Reshaping an antibody interface against ferrous iron transport protein A

A phenylalanine in a loop offers a broad, nonpolar ring to an antibody approaching ferrous iron transport protein A from Synergistota. The same site includes an arginine and a lysine on a helix, along with the target's N-terminal segment. The structures and binding outcomes described here all come from computation, with nothing measured at the bench.

Target sequence: MATMLCSLTDGQTAKIVELPQGMSGRRLEALGLRPGKVVTKVSGMPFCGPITVILDGRQIAIGHGICRKVAVEPLAGRKAP

Starting antibody Fv: VH: QVQLQESGPGLVKPSETLSLTCTVSGFSDTDAAFHWVRQAPGKGLEWLGVIDLDGWTYYNTPFTSRLTISVDTSKNQFSLKLSSVTAADTAVYYCARDDITWLDHWGQGTLVTVSS VL: EIVLTQSPDFQSVTPKEKVTITCRASQSVDKFFHWYQQKPDQSPKLLIKHVSELHSGIPSRFSGSGSGTDFTLTINSLEAEDAATYYCQQAYTYPLTFGQGTKLEIK

Modelled complex:
């Protein structure tokens, strides 16, 4: 089930489903975020504050106003049986 | 201090378009988003959608074909248009501002009656 | 979408009693969960945010608890002014959803 990027918990991995249109989306694309990419949340405010994610081995900081607009699909913490 | 006030016609004929405006005073945060929520008489709260200052929107699923939310930053106004209304759209309409994920400021609400 | 089911739908209570309202989510919403109070003919008012954090100006007789799918709003000593309808809300994913409401009346 898709959720907001800012709703991930620390250490959670998710696949990007959709980026926002406009300037926010273009900023994220310039950083390498696009649908299908997998990110891992490193840290953030306790509830939907600014966050840091790992994408392709790099750390990227994303503000609240942008991360609330990024749809992601959480991936299970364990591989399927 | 943020204050929100809804405005628009209180009576709309079936099949026409319901139009409302939310005027925001005291607004200074570019990260805030604004929501429309309605409440049919005697019923619960129904979330309609959200818009931010960049014009990004998300609409509740039943409304994706009829609902348009827009922003005019020069007037500090957010608007709702709901097309093809029926009696089921009769409700009190609220605009609200979020802080992160909770709606901490609400307008007073405006009743819209859909009647021939 | 995430369905929130409140219990009870209605409760008639005596002042000074403890009141408990529950909200169950159809899937985990983690801690992205809030409570609102709506008095008759008024707008909803934010009561408790992020499960258990009282919003500014809310009396300490209100408290919230829970996580995941099961959440509770507690009023430890009911006052007459607490007669209202209470709504839970999840903010884990879009669309945002509210519970159907719990109406409290004073006996």
């Amino acid at each position: 089930m898709a959720t907001m990027l800012c709703s991930l918990t620390d250490g959670q991995t998710a696949k990007i489903v959709e980026l926002p249109q406009g300037m926010s989306g273009r900023r994220l694309e310039a950083l390498g975020l696009r649908p299908g990419k997998v990110v891992t949340k490193v840290s953030g405010m306790p509830f939907c504050g600014p966050i840091t994610v790992i994408l392709d081995g790099r750390q990227i900081a994303i503000g609240h106003g942008i991360c609330r607009k990024v749809a992601v699909e959480p991936l299970a913490g364990r591989k399927a049986p | 201090q943020v204050q929100l006030q809804e405005s628009g016609p209180g009576l709309v004929k079936p099949s026409e378009t319901l139009s409302l405006t939310c005027t925001v005073s005291g607004f200074s945060d570019t990260d805030a988003a604004f929501h429309w929520v309605r409440q049919a008489p005697g019923k619960g709260l129904e979330w309609l959608g959200v818009i931010d200052l960049d014009g990004w929107t998300y609409y509740n699923t039943p409304f994706t074909s009829r609902l348009t939310i827009s922003v005019d930053t020069s007037k500090n106004q957010f608007s709702l248009k709901l097309s093809s209304v029926t009696a089921a759209d009769t409700a009190v309409y609220y605009c609200a501002r979020d802080d992160i994920t909770w709606l901490d400021h609400w307008g007073q609400g405006t009743l819209v009656t859909v009647s021939s | 979408e995430i369905v929130l089911t409140q219990s009870p739908d209605f409760q008639s209570v005596t002042p000074k009693e403890k009141v408990t309202i529950t909200c169950r989510a159809s899937q985990s919403v983690d801690k992205f969960f809030h409570w609102y109070q709506q008095k008759p003919d008024q707008s909803p008012k934010l009561l408790i945010k992020h499960v258990s954090e009282l919003h500014s100006g809310i009396p300490s007789r209100f408290s919230g608890s829970g996580s995941g799918t099961d959440f509770t709003l507690t009023i430890n000593s009911l006052e007459a002014e607490d007669a209202a309808t209470y709504y839970c809300q999840q903010a884990y994913t879009y669309p945002l959803t509210f519970g159907q409401g719990t109406k409290l009346e004073i006996k």

Antibody residues carry H: or L: for the heavy or light chain and are numbered sequentially along each; target residues have no prefix. Each variant is built on and compared with the template, the best design so far.

The variant H:Asp98Ser/L:Asp30Ser is a far poorer predicted binder than the starting design. In the template, H:Asp98 of CDR-H3 forms a salt bridge with Arg68, while L:Asp30 of CDR-L1 only grazes Thr9. Serine cannot replace the charge facing Arg68, a plausible cause, but the variant cannot be placed reliably on the target, so its contacts are unknown.

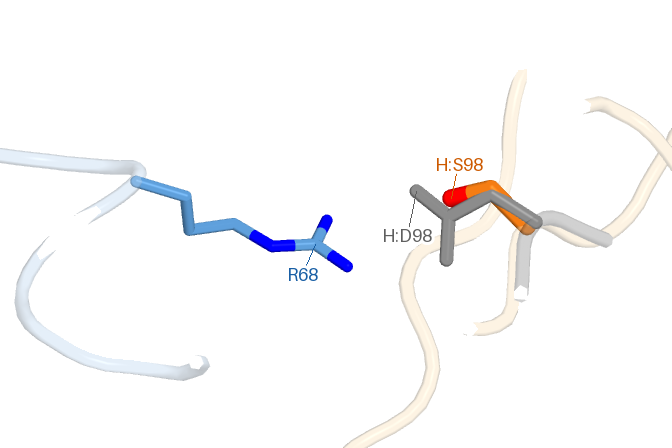
H:Asp98Ser beside Arg68, with the variant laid onto the template's pose, the old side chain gray, the new one orange and the target blue. These views use one predicted model apiece and draw its polar contacts as dashes; the description keeps to bonds found in a majority of the models.

H:Ile100Pro/L:Glu53Thr/L:Thr93Ala is a better predicted binder and becomes the template. H:Ile100 lies against Phe47, Cys48 and His64; proline stays against Phe47 and His64 and adds a hydrogen bond from its backbone to Arg68. Its ring may hold CDR-H3 in a suitable shape. Both residues at L:53 merely brush Phe47, and L:Ala93 still rests on Thr3 but loses the threonine's hydrogen bond to the Ala2 backbone. The individual contributions cannot be separated.

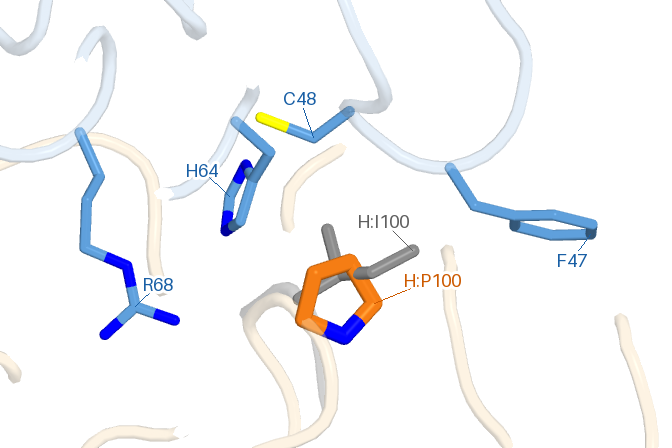
H:Ile100Pro with Phe47, Cys48, His64 and Arg68.

The single substitution H:Asp54Glu gives a better predicted binder and is carried forward. This CDR-H2 position retains its salt bridge with Lys69 and gains a hydrogen bond to Ser24. Glutamate carries the same charge one methylene farther out, which probably lets it reach both partners.

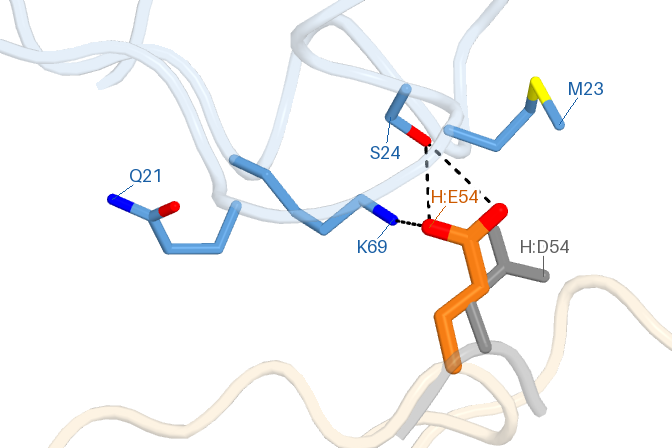
H:Asp54Glu with Gln21, Met23, Ser24 and Lys69.

With H:Trp56Tyr, the design is a much poorer predicted binder, so tryptophan stays. Its indole, also in CDR-H2, lies across Pro20 and Lys69, whereas tyrosine reaches only Lys69. A new backbone hydrogen bond from H:Asp31 to Arg68 apparently cannot make up for the nonpolar surface that the smaller ring leaves uncovered.

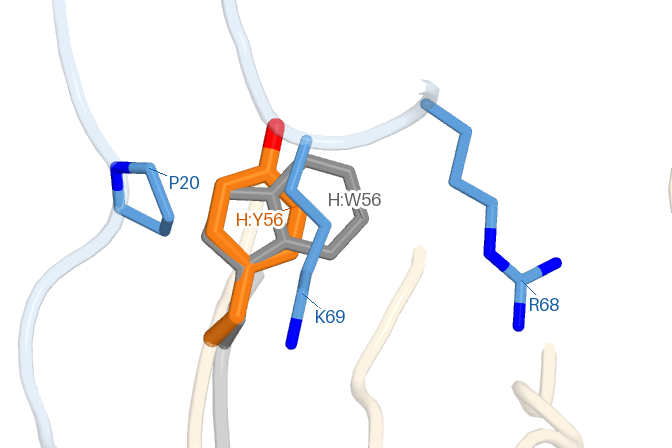
H:Trp56Tyr with Pro20, Arg68 and Lys69.

H:Trp102Tyr/L:Phe32Trp/L:Tyr92His yields a poorer predicted binder and is set aside. H:Trp102 rests on Phe47, but tyrosine only skims Cys48. The larger ring at L:32 leaves Ser7 and Cys48 for His64, and L:His92 hydrogen-bonds to Ser7 but lacks the tyrosine's hold on Thr3. H:Pro100 also loses its bond to Arg68, although H:Asp31 gains one. Aromatic rings differ in shape, and these exchanges together seem to disturb the fit.

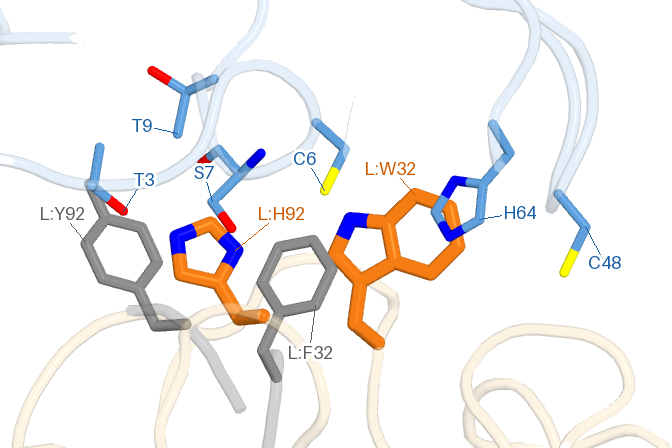
L:Tyr92His and L:Phe32Trp with Thr3, Ser7, Cys48, His64 and nearby target residues.

H:Asp31Gly/L:Ala93Gly is a poorer predicted binder, leaving the template unchanged. Position H:31 in CDR-H1 makes only glancing contact around Gly65 and Arg68 either way. At L:93, removing the methyl group loosens the contact with Thr3. Glycine may also make both loops more flexible and costlier to order on binding.

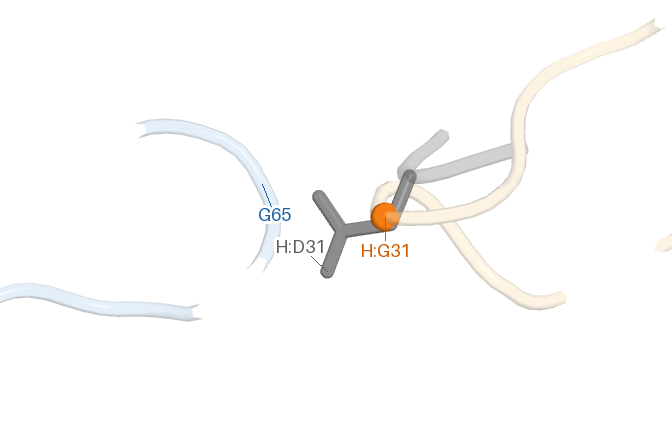
H:Asp31Gly beside Gly65.

Combining H:Asp98Thr/L:His50Trp/L:Ala93Asp produces a far poorer predicted binder, which is dropped. No dependable arrangement of the complex emerges, so only the old contacts offer clues. Threonine removes the charge paired with Arg68, tryptophan adds bulk where L:His50 meets Phe47, and aspartate puts a charge where a methyl group touches Thr3. Any of these could contribute.

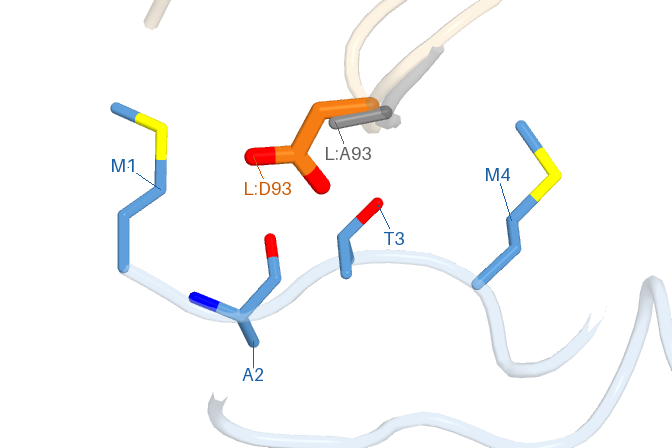
L:Ala93Asp, laid onto the template's pose, with Met1, Ala2, Thr3 and Met4.

H:Asp98Ala alone makes a poorer predicted binder, and aspartate is retained. Alanine has no lasting contact with the target, so Arg68 loses its salt bridge, and its hydrogen bond to the H:Pro100 backbone gives way to one with H:Asp31. This isolates the value of the aspartate. The larger losses in the earlier serine and threonine variants may partly reflect their accompanying substitutions.

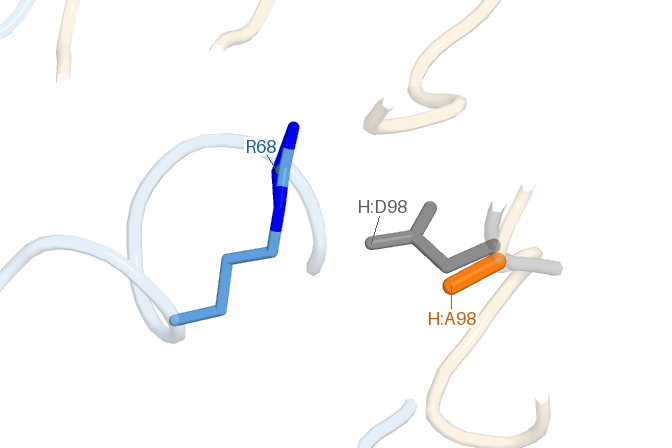
H:Asp98Ala beside Arg68.

H:Glu54Asp/L:Tyr94Leu is a much poorer predicted binder and is not kept. The shorter acid still pairs with Lys69 but loses Ser24, undoing the earlier gain. In CDR-L3, leucine touches Met4 as tyrosine does, while elsewhere L:Phe32 parts from Cys48. The size of the drop suggests that losing the aromatic side chain also costs something.

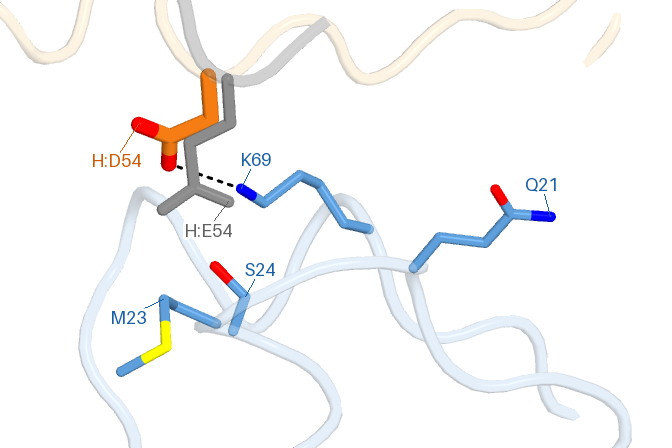
H:Glu54Asp with Gln21, Met23, Ser24 and Lys69.

From L:Asp30Asn/L:Phe32Asn/L:Ala91Ser comes a better predicted binder, the new template. Where L:Asp30 hardly reaches Thr9, asparagine settles against it and hydrogen-bonds to the Ser7 backbone. L:Asn32 keeps the contact with Ser7 but gives up Cys48, and L:91 remains at the fringe of Met4 and Ser7. Amides can both donate and accept hydrogen bonds, which may suit this polar patch, though the gain belongs to the set.

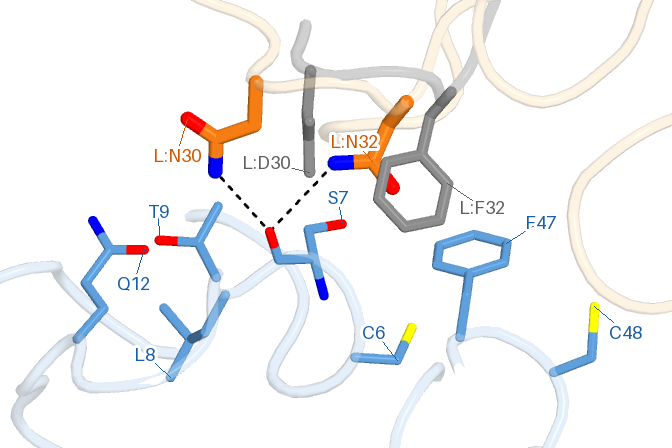
L:Phe32Asn and L:Asp30Asn with Ser7, Thr9, Phe47, Cys48 and nearby target residues.

L:His50Met/L:Tyr92Asn/L:Ala93Leu is a poorer predicted binder, and the template stands. Methionine preserves the contact with Phe47, and leucine reaches Ala2 as well as Thr3. L:Asn92 hydrogen-bonds with Thr3 and Met4, but the tyrosine's packing on Thr3 and Ser7 disappears, as does that of L:Asn30 on Thr9. New hydrogen bonds must compete with water and may not repay the loss of a well-seated ring.

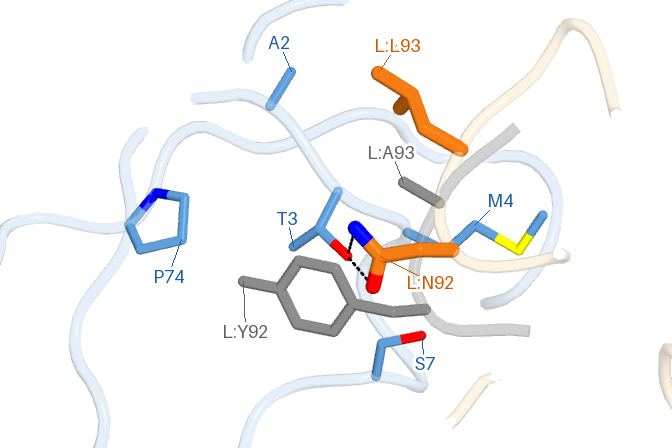
L:Tyr92Asn and L:Ala93Leu with Ala2, Thr3, Met4, Ser7 and Pro74.

H:Ala33Tyr/H:Thr101Lys/L:Tyr94Trp is a comparable predicted binder and does not replace the template. H:Ala33 and H:Thr101 scarcely meet the target, whereas H:Tyr33 lies against Arg68 and Lys69 and hydrogen-bonds to the Gly65 backbone, and H:Lys101 bonds to Ser7. L:Trp94 keeps Met4 and engages Arg68. Elsewhere, H:Asp31 leaves Gly65 and H:Pro100 trades Cys48 for Phe47. The contacts do not explain why this fuller interface brings no gain.

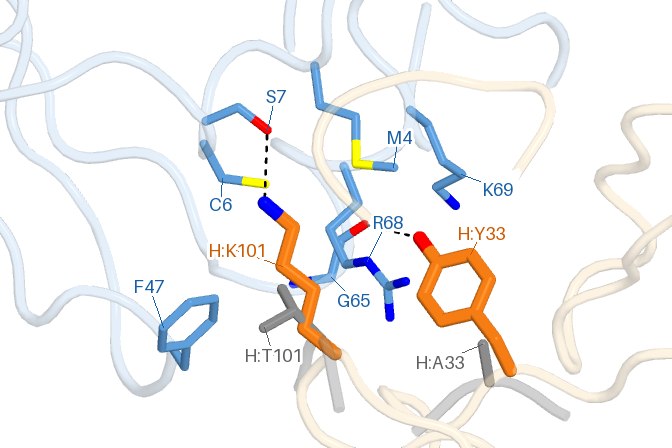
H:Thr101Lys and H:Ala33Tyr with Ser7, Phe47, Gly65, Arg68, Lys69 and nearby target residues.

H:Tyr58Arg/L:Ser91Ile gives a better predicted binder and takes over as the template. H:Tyr58 in CDR-H2 has no stable partner, but the long, positive arginine forms a salt bridge with Glu18. L:Ile91, like serine, only brushes Met4 and Ser7. CDR-H3 also changes partners: H:Asp98 gains a hydrogen bond to His64, the H:Pro100 backbone switches from Arg68 to His64, and H:Trp102 moves from Phe47 to Met4. The new charge pair may help directly, and the bulkier isoleucine indirectly, but neither is tested alone.

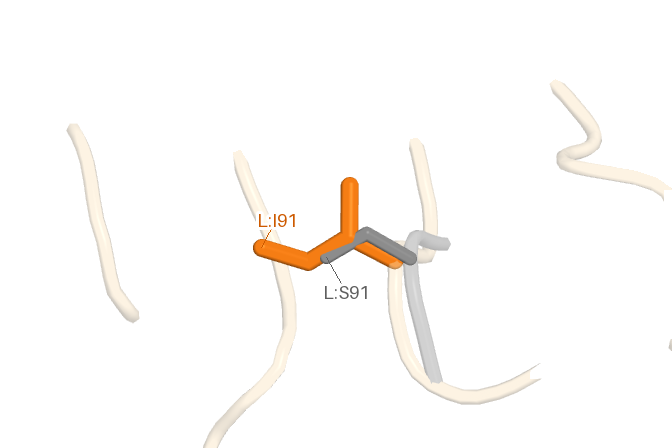
L:Ser91Ile, with no target residue near enough to be drawn.

With L:Tyr94Gly, the antibody is a far poorer predicted binder, so tyrosine remains. In this template it lies against Met4 and hydrogen-bonds to the Arg68 backbone; glycine does neither. H:Trp102 also slips from Met4 and His64 back to Phe47, and H:Asp98 loses His64. The tyrosine therefore seems to support neighboring CDR-H3 as well as making its own contacts.

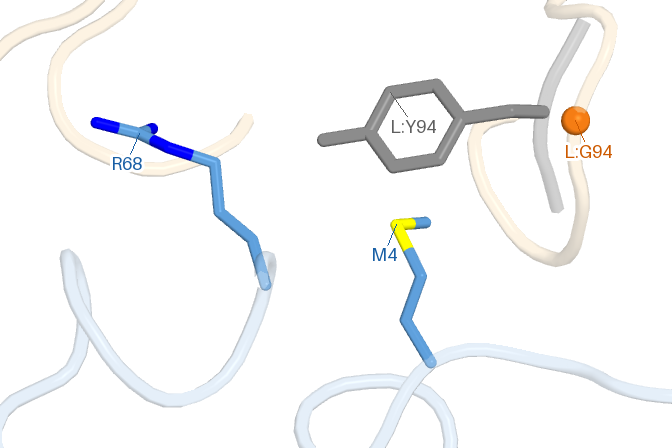
L:Tyr94Gly with Met4 and Arg68.

H:Glu54Asp/H:Leu103Phe/L:Tyr94Phe is a poorer predicted binder and is discarded. Aspartate again keeps Lys69 and loses Ser24. L:Phe94 still meets Met4 but, lacking a hydroxyl, makes no bond to the Arg68 backbone. Neither residue at H:103 engages the target steadily. H:Trp56 also leaves Pro20, and the CDR-H3 hydrogen bonds to His64 vanish. Since aspartate at H:54 is already disfavored, the cost of the other substitutions is uncertain.

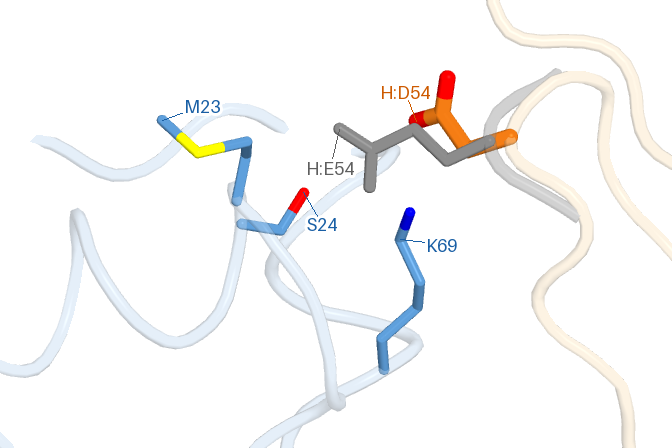
H:Glu54Asp with Met23, Ser24 and Lys69.

The best design overall differs from the start by H:Asp54Glu/H:Tyr58Arg/H:Ile100Pro and L:Asp30Asn/L:Phe32Asn/L:Ala91Ile/L:Thr93Ala. It is a far better predicted binder than the starting antibody, and its interface is modelled with confidence.

Final sequence: VH: QVQLQESGPGLVKPSETLSLTCTVSGFSDTDAAFHWVRQAPGKGLEWLGVIDLEGWTRYNTPFTSRLTISVDTSKNQFSLKLSSVTAADTAVYYCARDDPTWLDHWGQGTLVTVSS VL: EIVLTQSPDFQSVTPKEKVTITCRASQSVNKNFHWYQQKPDQSPKLLIKHVSTLHSGIPSRFSGSGSGTDFTLTINSLEAEDAATYYCQQIYAYPLTFGQGTKLEIK

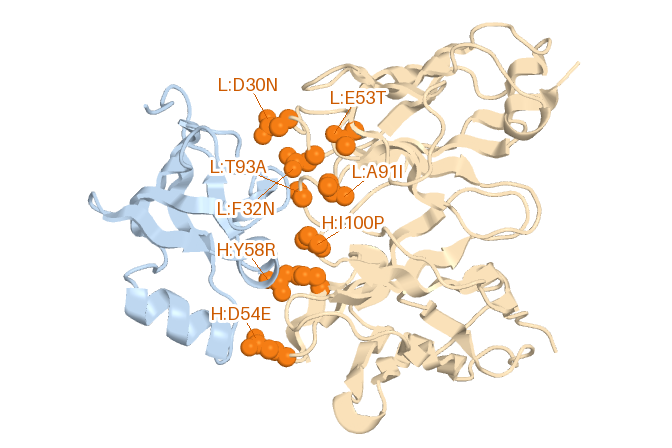
The whole final complex, with the target pale blue, the antibody pale orange and the side chains that differ from the start as orange spheres.

Against this target, the predictions favor acids facing the basic helix: H:Asp98 for Arg68 and His64, and, alongside H:Asp52 at Lys69, a glutamate at H:54 long enough to reach Ser24 too. They also favor large aromatic side chains, with tryptophan at H:56 over Pro20 and Lys69, and tyrosine at L:94 against Met4 and the Arg68 backbone, where tryptophan may be tolerated.

Support for other positions comes only from combined substitutions. It points to arginine at H:58 opposite Glu18, proline at H:100, isoleucine at L:91, asparagines at L:30 and L:32 beside Ser7, and L:Tyr92 and L:Ala93 against Thr3. The predictions argue against neutralizing H:98, shortening H:54, shrinking the aromatic anchors or putting glycine into the contacting part of CDR-L3, and they do not reliably reward a side chain just for adding contacts.